Fitting a nanobody to a mixed helix and strand surface of a DUF1491 protein

The chemical problem at this site was that greasy and charged side chains lay side by side. On a helix and the neighbouring strands of the target, a DUF1491 family protein from Aristophania vespae, nonpolar residues were mixed with acids and bases. A binder had to cover the former without leaving the latter short of water or a partner. The structures and outcomes described here came from a structure prediction model, not from measurement, and real binding may differ.

The target sequence: MAYGLKAGLWVRATLRRFNQNGDSALIVKKGDENAGVIFILLTDQQQRSAILQETGHVWRRHNFEADSAHAYAEKIDSFFKKQIRFDPDLWIIEISVKNIDHPLETLLDTRKLAE

The starting nanobody: EVQLVESGGGLVQAGDSLRLSCTASGRTDDVYVTAWFRQAPGKEREFVSVINTLLETTDYADSVRGRFSISADSAKNTVYLQMNSLKPEDTAVYYCAVHRKLFIRTRLELRRADHWGQGTQVTVSS

This is the structural model for those sequences.
Amino acid sequence: MAYGLKAGLWVRATLRRFNQNGDSALIVKKGDENAGVIFILLTDQQQRSAILQETGHVWRRHNFEADSAHAYAEKIDSFFKKQIRFDPDLWIIEISVKNIDHPLETLLDTRKLAE
Amino acid sequence: EVQLVESGGGLVQAGDSLRLSCTASGRTDDVYVTAWFRQAPGKEREFVSVINTLLETTDYADSVRGRFSISADSAKNTVYLQMNSLKPEDTAVYYCAVHRKLFIRTRLELRRADHWGQGTQVTVSS
């Protein structure tokens, strides 16, 4: 149950959960400890990437069309440059997964942020 | 077309401090990653420190961790390297370098910087 959790607490609990299961999970950018919006950068074994964005009640998935690891990296750079300029208080965490096509967001709680 | 100007080098004695500056001019609107490298005579250029001003992260080579500190003043487009407790082995030409990529995964990538300064000499006598 993630309702009402501070952003930093949710992030640290989530990192512990994935790392205990042998998955690599780490903080890329710290945000506001209380209310910072959380983004999850997913990277798989083929170096493809997707991004999960916390919204109030669901995780919004951003997929990218790219034909190389370099092209994915360019799209991820561009995405986060824009997001951080818009909201410098956001969090970025990275989770390594086997396959980004698996909908990891179905396994994640939301903080159910106030409307 | 970014230009980098290092300053603050000099001749000092062991135990002294120096602060190096790297000021960027020209097209600076997407310069977020600034690194310091150094090269002693007859040696390969080596990583010293890096700051990412957008992700708000820093890193240091083991040989300088605890003695050197990197910081930025974004209003002045300037990155500083504060060097404390200087040793003769810190003698080198110090270069700043910038990257336009936000995510730099390896020190090898860091060495492939988009732009480099001309360097500033630091000499530490015993």

Residues are numbered sequentially along each chain, not by an antibody scheme. Each trial made replacements in the binder and was compared with the parent sequence, meaning the best design up to that point.

Trial 1. The replacements were Y32E/L55D/K101H/L102E. In CDR1, Tyr32 had packed against target Lys81 and hydrogen-bonded to Arg85; in CDR2, Leu55 lay against target Lys29. In CDR3, Lys101 grazed the target's His70 and Asp77, while Leu102 covered Phe80 and Lys81 and made a backbone hydrogen bond to Asp77. Predicted binding was sharply reduced, and the model could not place the binder reliably. Acids near basic residues might look attractive, but these probably sacrificed nonpolar packing, and Glu102 may have been repelled by Asp77.

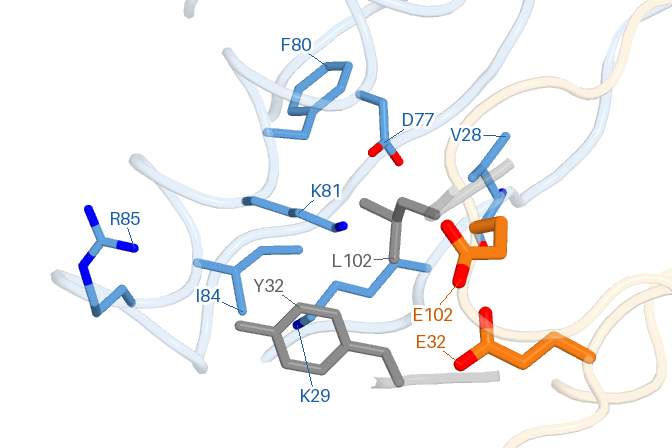
L102E and Y32E near target Lys29, Asp77, Phe80, Lys81 and Arg85, with old side chains gray, new ones orange and target residues blue. Dashes in these pictures mark polar contacts in a single prediction; the description keeps to bonds found in a majority of the models.

Trial 2. Y32D/R100K/L102P/R105P again changed Tyr32 and Leu102. It also replaced Arg100, whose backbone hydrogen-bonded to target Lys81, and Arg105, which formed a salt bridge with target Glu94. The variant ranked far lower, with no trustworthy complex. Proline has neither a backbone NH nor a charge, so the links to Asp77 and Glu94 were plausible casualties.

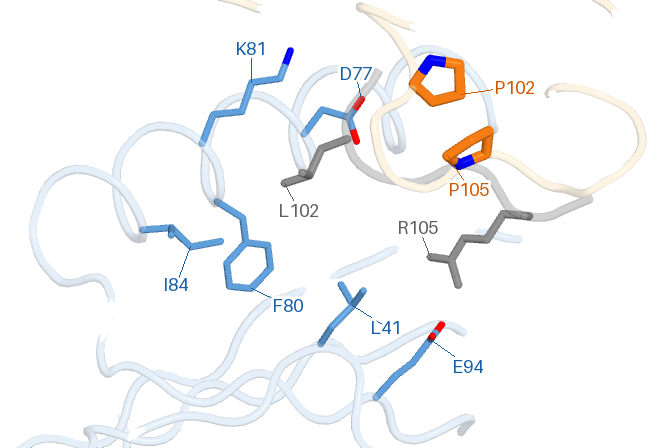
L102P and R105P, laid onto the parent's pose, near target Asp77, Phe80, Lys81 and Glu94.

Trial 3. L54V/L102I exchanged two leucines for other aliphatic residues. Leu54, in CDR2, had rested on target Lys81 and Ile84, and Leu102 on Phe80 and Lys81. The pair was predicted to impair binding. Val54 touched Lys29 and Ile84, Ile102 kept Phe80 and the backbone bond, and binder Lys101 now leaned on Asp77. Neither new residue packed against Lys81, suggesting that side chains branched nearer the backbone covered that lysine's hydrocarbon stem less well.

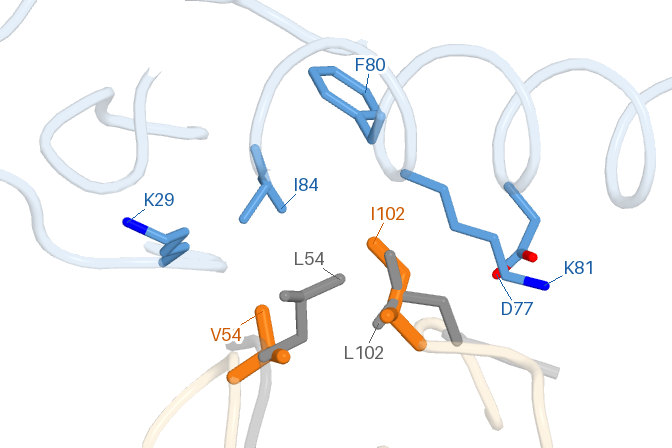
L102I and L54V near target Lys29, Asp77, Phe80, Lys81 and Ile84.

Trial 4. In T53K/K101P/T106N/L108E, only Lys101 had touched the target, and then just lightly, at His70 and Asp77. Predicted binding was essentially unchanged, and the parent sequence was kept. Pro101 brushed Asp77, the other new residues made no lasting contact, and binder Leu102 lost its packing on Phe80. The lysine at 101 had apparently contributed little.

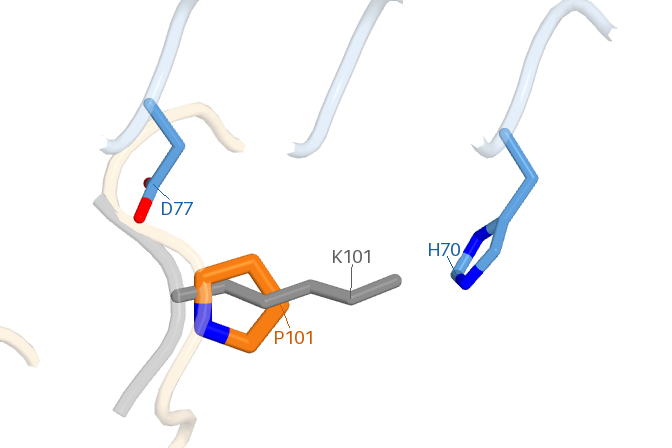
K101P near target His70 and Asp77.

Trial 5. Y32R/F103V replaced the tyrosine beside target Lys81 and Arg85, along with Phe103 in CDR3. That ring had packed against the target's Val28, Ile76, Asp77 and Phe80, while its backbone hydrogen-bonded to Asp77. By the model, the variant was much less likely to bind, and its placement was uncertain. Arginine would have brought positive charge to an already basic patch, and valine may have been too small for the nonpolar one.

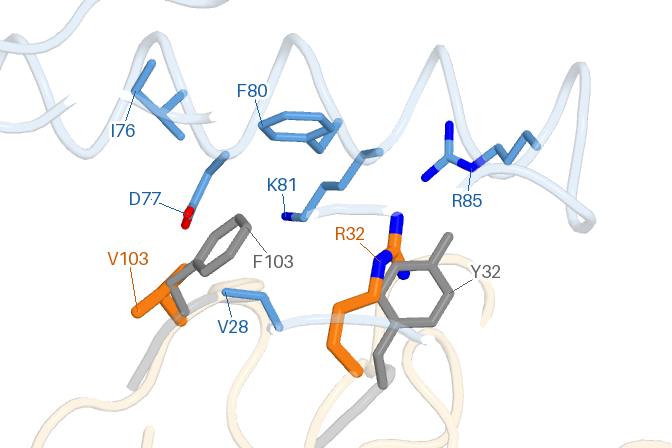
F103V and Y32R, laid onto the parent's pose, near target Val28, Ile76, Phe80, Lys81 and Arg85.

Trial 6. Y32Q/L55D altered the residues lying against target Lys81 and Arg85, and against Lys29, respectively. Predicted binding fell steeply, leaving no dependable structure. Glutamine could hydrogen-bond and aspartate could in principle pair with lysine, but neither offered the broad nonpolar surface that the old residues had probably supplied.

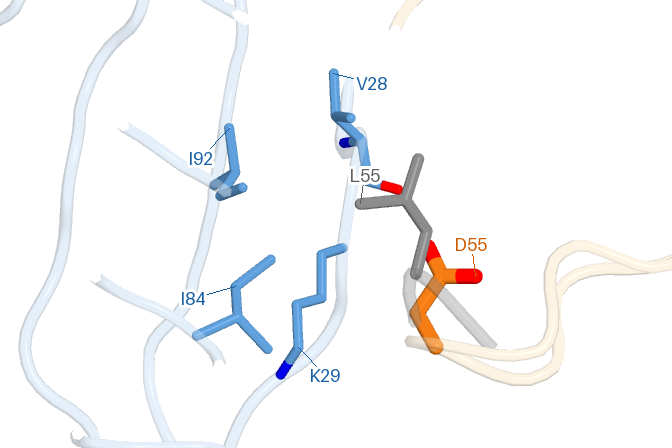
L55D, laid onto the parent's pose, near target Val28, Lys29, Ile84 and Ile92.

Trial 7. L102S/R105G shortened two CDR3 residues, the leucine over target Phe80 and Lys81 and the arginine paired with Glu94. This design ranked far below the parent sequence, and the model settled on no convincing arrangement. Serine could keep a backbone hydrogen bond, so lost packing, the missing salt bridge or a looser loop were likelier explanations.

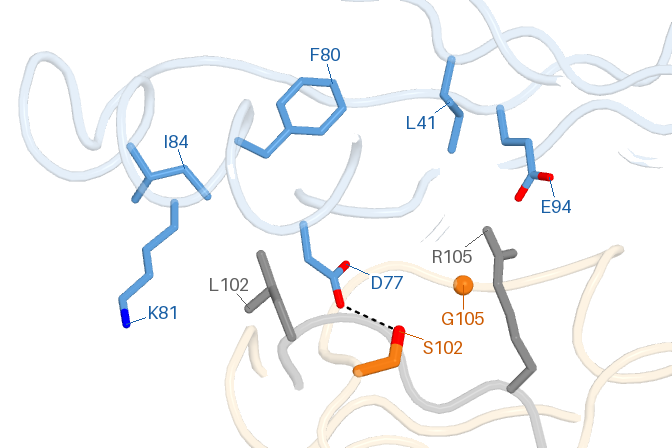
L102S and R105G near target Asp77, Phe80, Lys81 and Glu94.

Trial 8. L55R/F103P changed the leucine on target Lys29 and the phenylalanine that bridged Val28 and the helix. The replacements were predicted to impair binding severely, and no reliable pose emerged. Arg55 would have faced a like charge, while Pro103 would have removed both the aromatic ring and a backbone donor for Asp77. Either might have been enough.

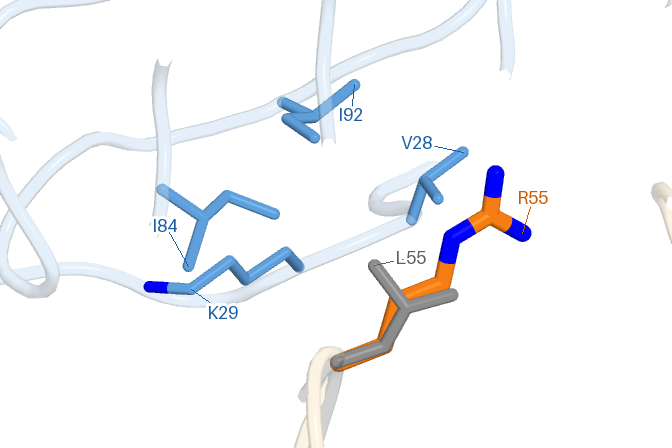
L55R, laid onto the parent's pose, near target Val28, Lys29, Ile84 and Ile92.

Trial 9. D29E/Y32V/L55E/R105K involved binder Asp29, which had no steady contact, and the partners of target Lys81 and Arg85, Lys29, and Glu94. The model found this variant much less likely to bind and could not position it with confidence. Lysine preserved the charge at 105, but valine could not reproduce tyrosine's hydrogen bond, and glutamate was perhaps a poor substitute for leucine's packing.

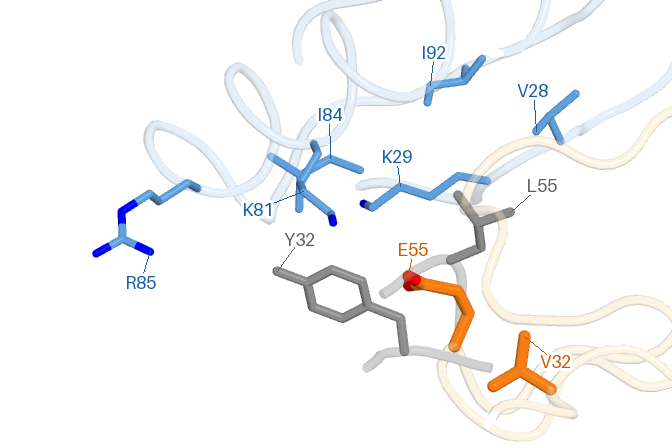
L55E and Y32V near target Val28, Lys29, Lys81, Ile84 and Arg85.

Trial 10. Y32W/L54H changed the residues flanking target Lys81, with Tyr32 also reaching Arg85 and Leu54 reaching Ile84. Predicted binding was greatly reduced, with no credible complex. Although tryptophan was still aromatic, it was bulkier and lacked the hydroxyl, and polar histidine may have suited Ile84 badly.

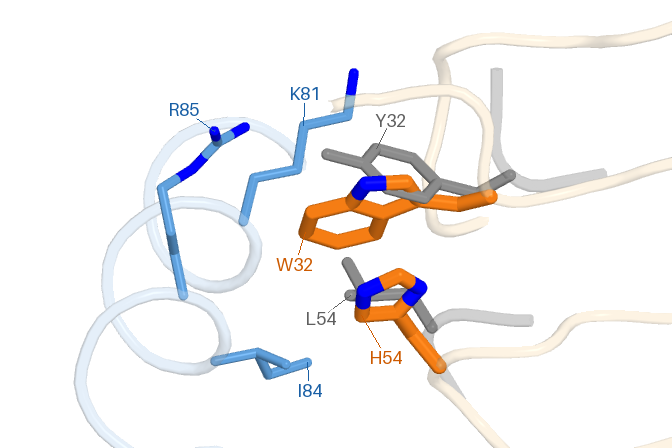
L54H and Y32W near target Lys81, Ile84 and Arg85.

Trial 11. K101R/F103I replaced the lysine that skimmed target His70 and Asp77 and the ring that lay on Val28, Ile76, Asp77 and Phe80. Predicted binding was improved, and this became the parent sequence. Arg101 packed against Ala73 and formed a salt bridge with Asp77, which binder Leu102 now also packed against. Ile103 retained only Val28 and the backbone bond to Asp77. Arginine's longer reach and broad guanidinium group probably suited the aspartate, although the two replacements were not tested separately.

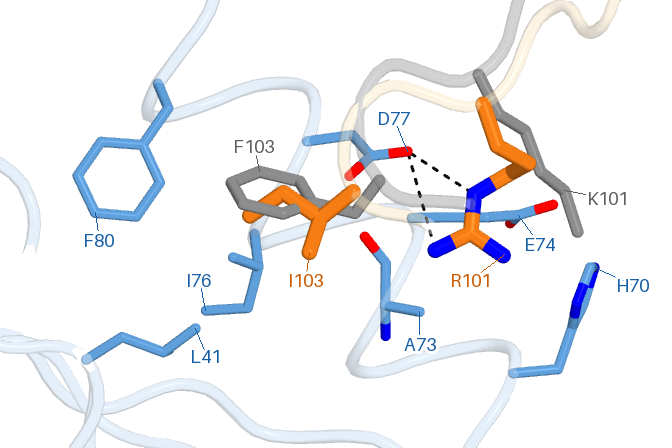
F103I and K101R near target Ala73, Ile76, Asp77 and Phe80.

Trial 12. E56G/R100K altered Glu56, a CDR2 residue without steady target contact, and Arg100, which by now only grazed target Lys81. The variant ranked level with the parent sequence and was not carried forward. Gly56 stayed clear of the target, and Lys100 made a backbone hydrogen bond to Lys81. Since either residue could form that bond, the choice between them seemed to matter little.

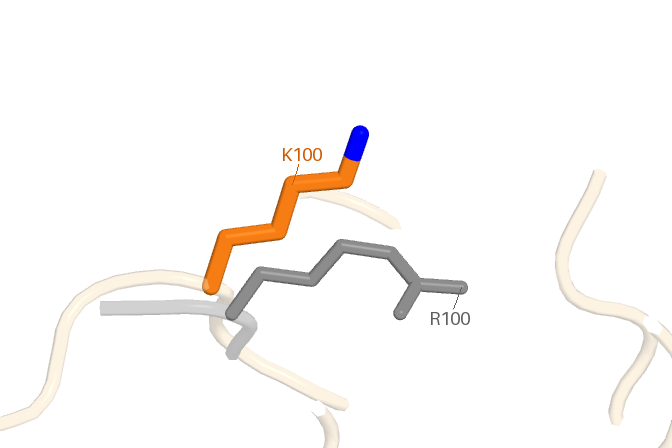
R100K, with no target residue close enough to be drawn.

Trial 13. D30I/L55Y replaced Asp30, in CDR1 at the fringe of target Lys81 and Arg85, and Leu55, still against Lys29. Binding was predicted to be much weaker, and the pose was unreliable. Isoleucine removed a negative charge near the basic patch, and tyrosine may have been too large for the leucine's place.

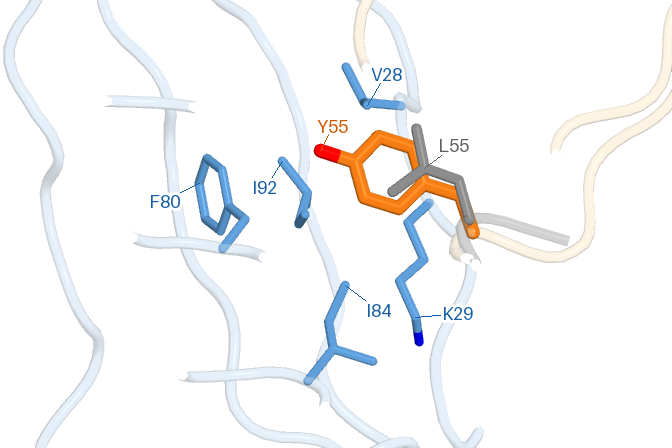
L55Y near target Val28, Lys29, Phe80, Ile84 and Ile92.

Trial 14. D30W/L55Y/T57M/R101N changed those same two positions, plus Thr57, which brushed target Val28, and Arg101, the partner of Ala73 and Asp77. It ranked far lower and gave no dependable complex. Asparagine could not form the salt bridge, but earlier designs had docked without it, so the changes at 30 and 55 were stronger suspects.

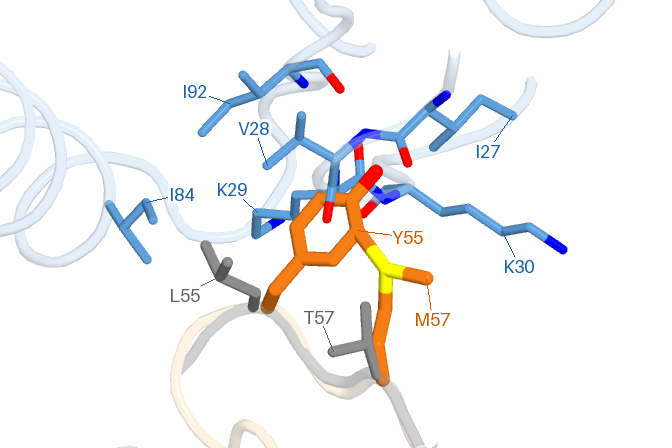
L55Y and T57M, laid onto the parent's pose, near target Val28, Lys29, Ile84 and Ile92.

Trial 15. D30L/R101K/L102A/I103L replaced the aspartate near target Lys81 and Arg85 and the CDR3 stretch that gripped Asp77 and covered Ala73, Phe80, Lys81 and Val28. By the model, binding became far less likely, with no secure placement. Lys101 had been workable in the starting design, so trimming Leu102 or losing the acid at 30 more plausibly explained the collapse. The effect of Leu103 could not be separated out.

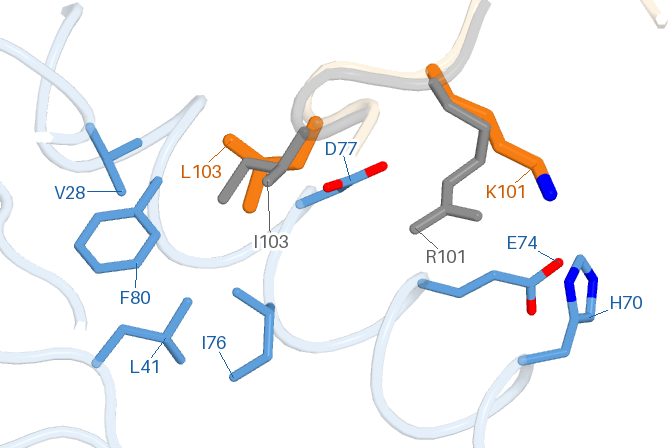
R101K and I103L, laid onto the parent's pose, near target Val28, Ile76, Asp77 and Phe80.

Trial 16. V31L/R100K/L108R/R111L changed a CDR1 residue and three in CDR3, of which only Arg100 had even slight contact, with target Lys81. The variant ranked higher and became the parent sequence. Lys100 still only grazed Lys81 and the others made no steady contact, but binder Ile103 gained packing on Phe80. The loops may have settled differently, though the new residues' own contacts did not explain the gain.

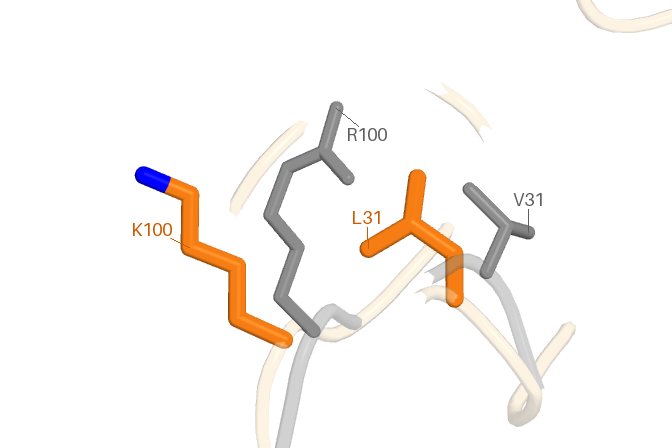
R100K and V31L, with no target residue close enough to be drawn.

Trial 17. L54Y/L55V/L102R/R105L replaced the leucines lying on target Lys81 and Ile84, on Lys29, and on Asp77 and Lys81, together with the arginine paired with Glu94. Predicted binding dropped heavily, and the model offered no reliable structure. Arg102 would have approached the positive Lys81, Leu105 could not pair with an acid, and the reshaped CDR2 may have fitted poorly.

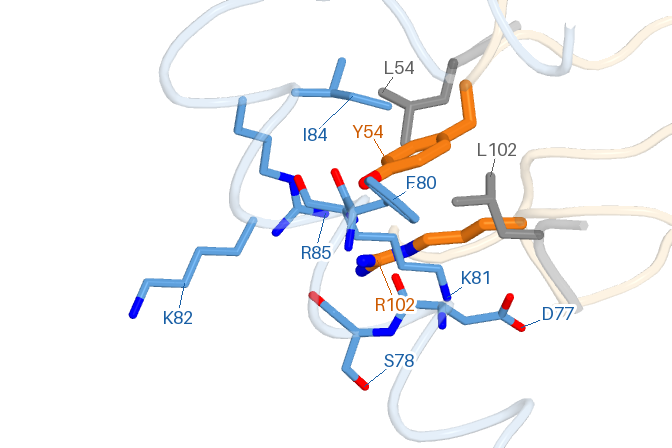
L54Y and L102R, laid onto the parent's pose, near target Asp77, Phe80, Lys81, Ile84 and Arg85.

The best design overall came from trial 16 and carried V31L/R100K/K101R/F103I/L108R/R111L. It ranked far higher than the start, and its interface was predicted with confidence. Binder Asp30, although never changed in this lineage, now packed against target Lys81 and formed salt bridges with Lys81 and Arg85.

The final sequence: EVQLVESGGGLVQAGDSLRLSCTASGRTDDLYVTAWFRQAPGKEREFVSVINTLLETTDYADSVRGRFSISADSAKNTVYLQMNSLKPEDTAVYYCAVHKRLIIRTRRELLRADHWGQGTQVTVSS

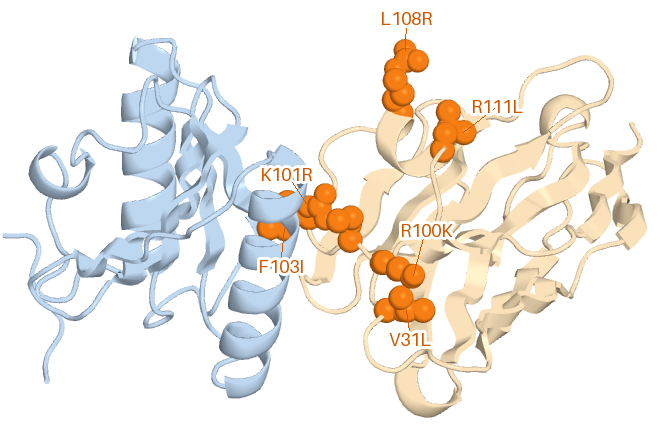
The whole final complex, with the target pale blue, the binder pale orange and side chains that differ from the start as orange spheres.

Taken together, the predictions favored a binder that covered nonpolar surface, including the stems of the target's lysines, and placed matching charges around it. In CDR3, that meant arginine at 101 for target Asp77 and at 105 for Glu94. Between them lay leucine at 102 against Asp77 and Lys81, and a sizeable hydrophobic residue at 103, isoleucine in the best design, against Val28 and Phe80. The backbone at both positions hydrogen-bonded to Asp77. In CDR2, the model favored leucines at 54 and 55 to cover target Lys81, Ile84 and Lys29. In CDR1, it favored Asp30 and Tyr32 facing target Lys81 and Arg85.

Because replacements always came in groups, these preferences remained inferences. With that limit, the predictions argued against proline or very small residues at 102, 103 and 105, against losing the acid at 30, and against trading Tyr32 or the packing leucines for other shapes or for charges, even when an opposite charge lay nearby on the target.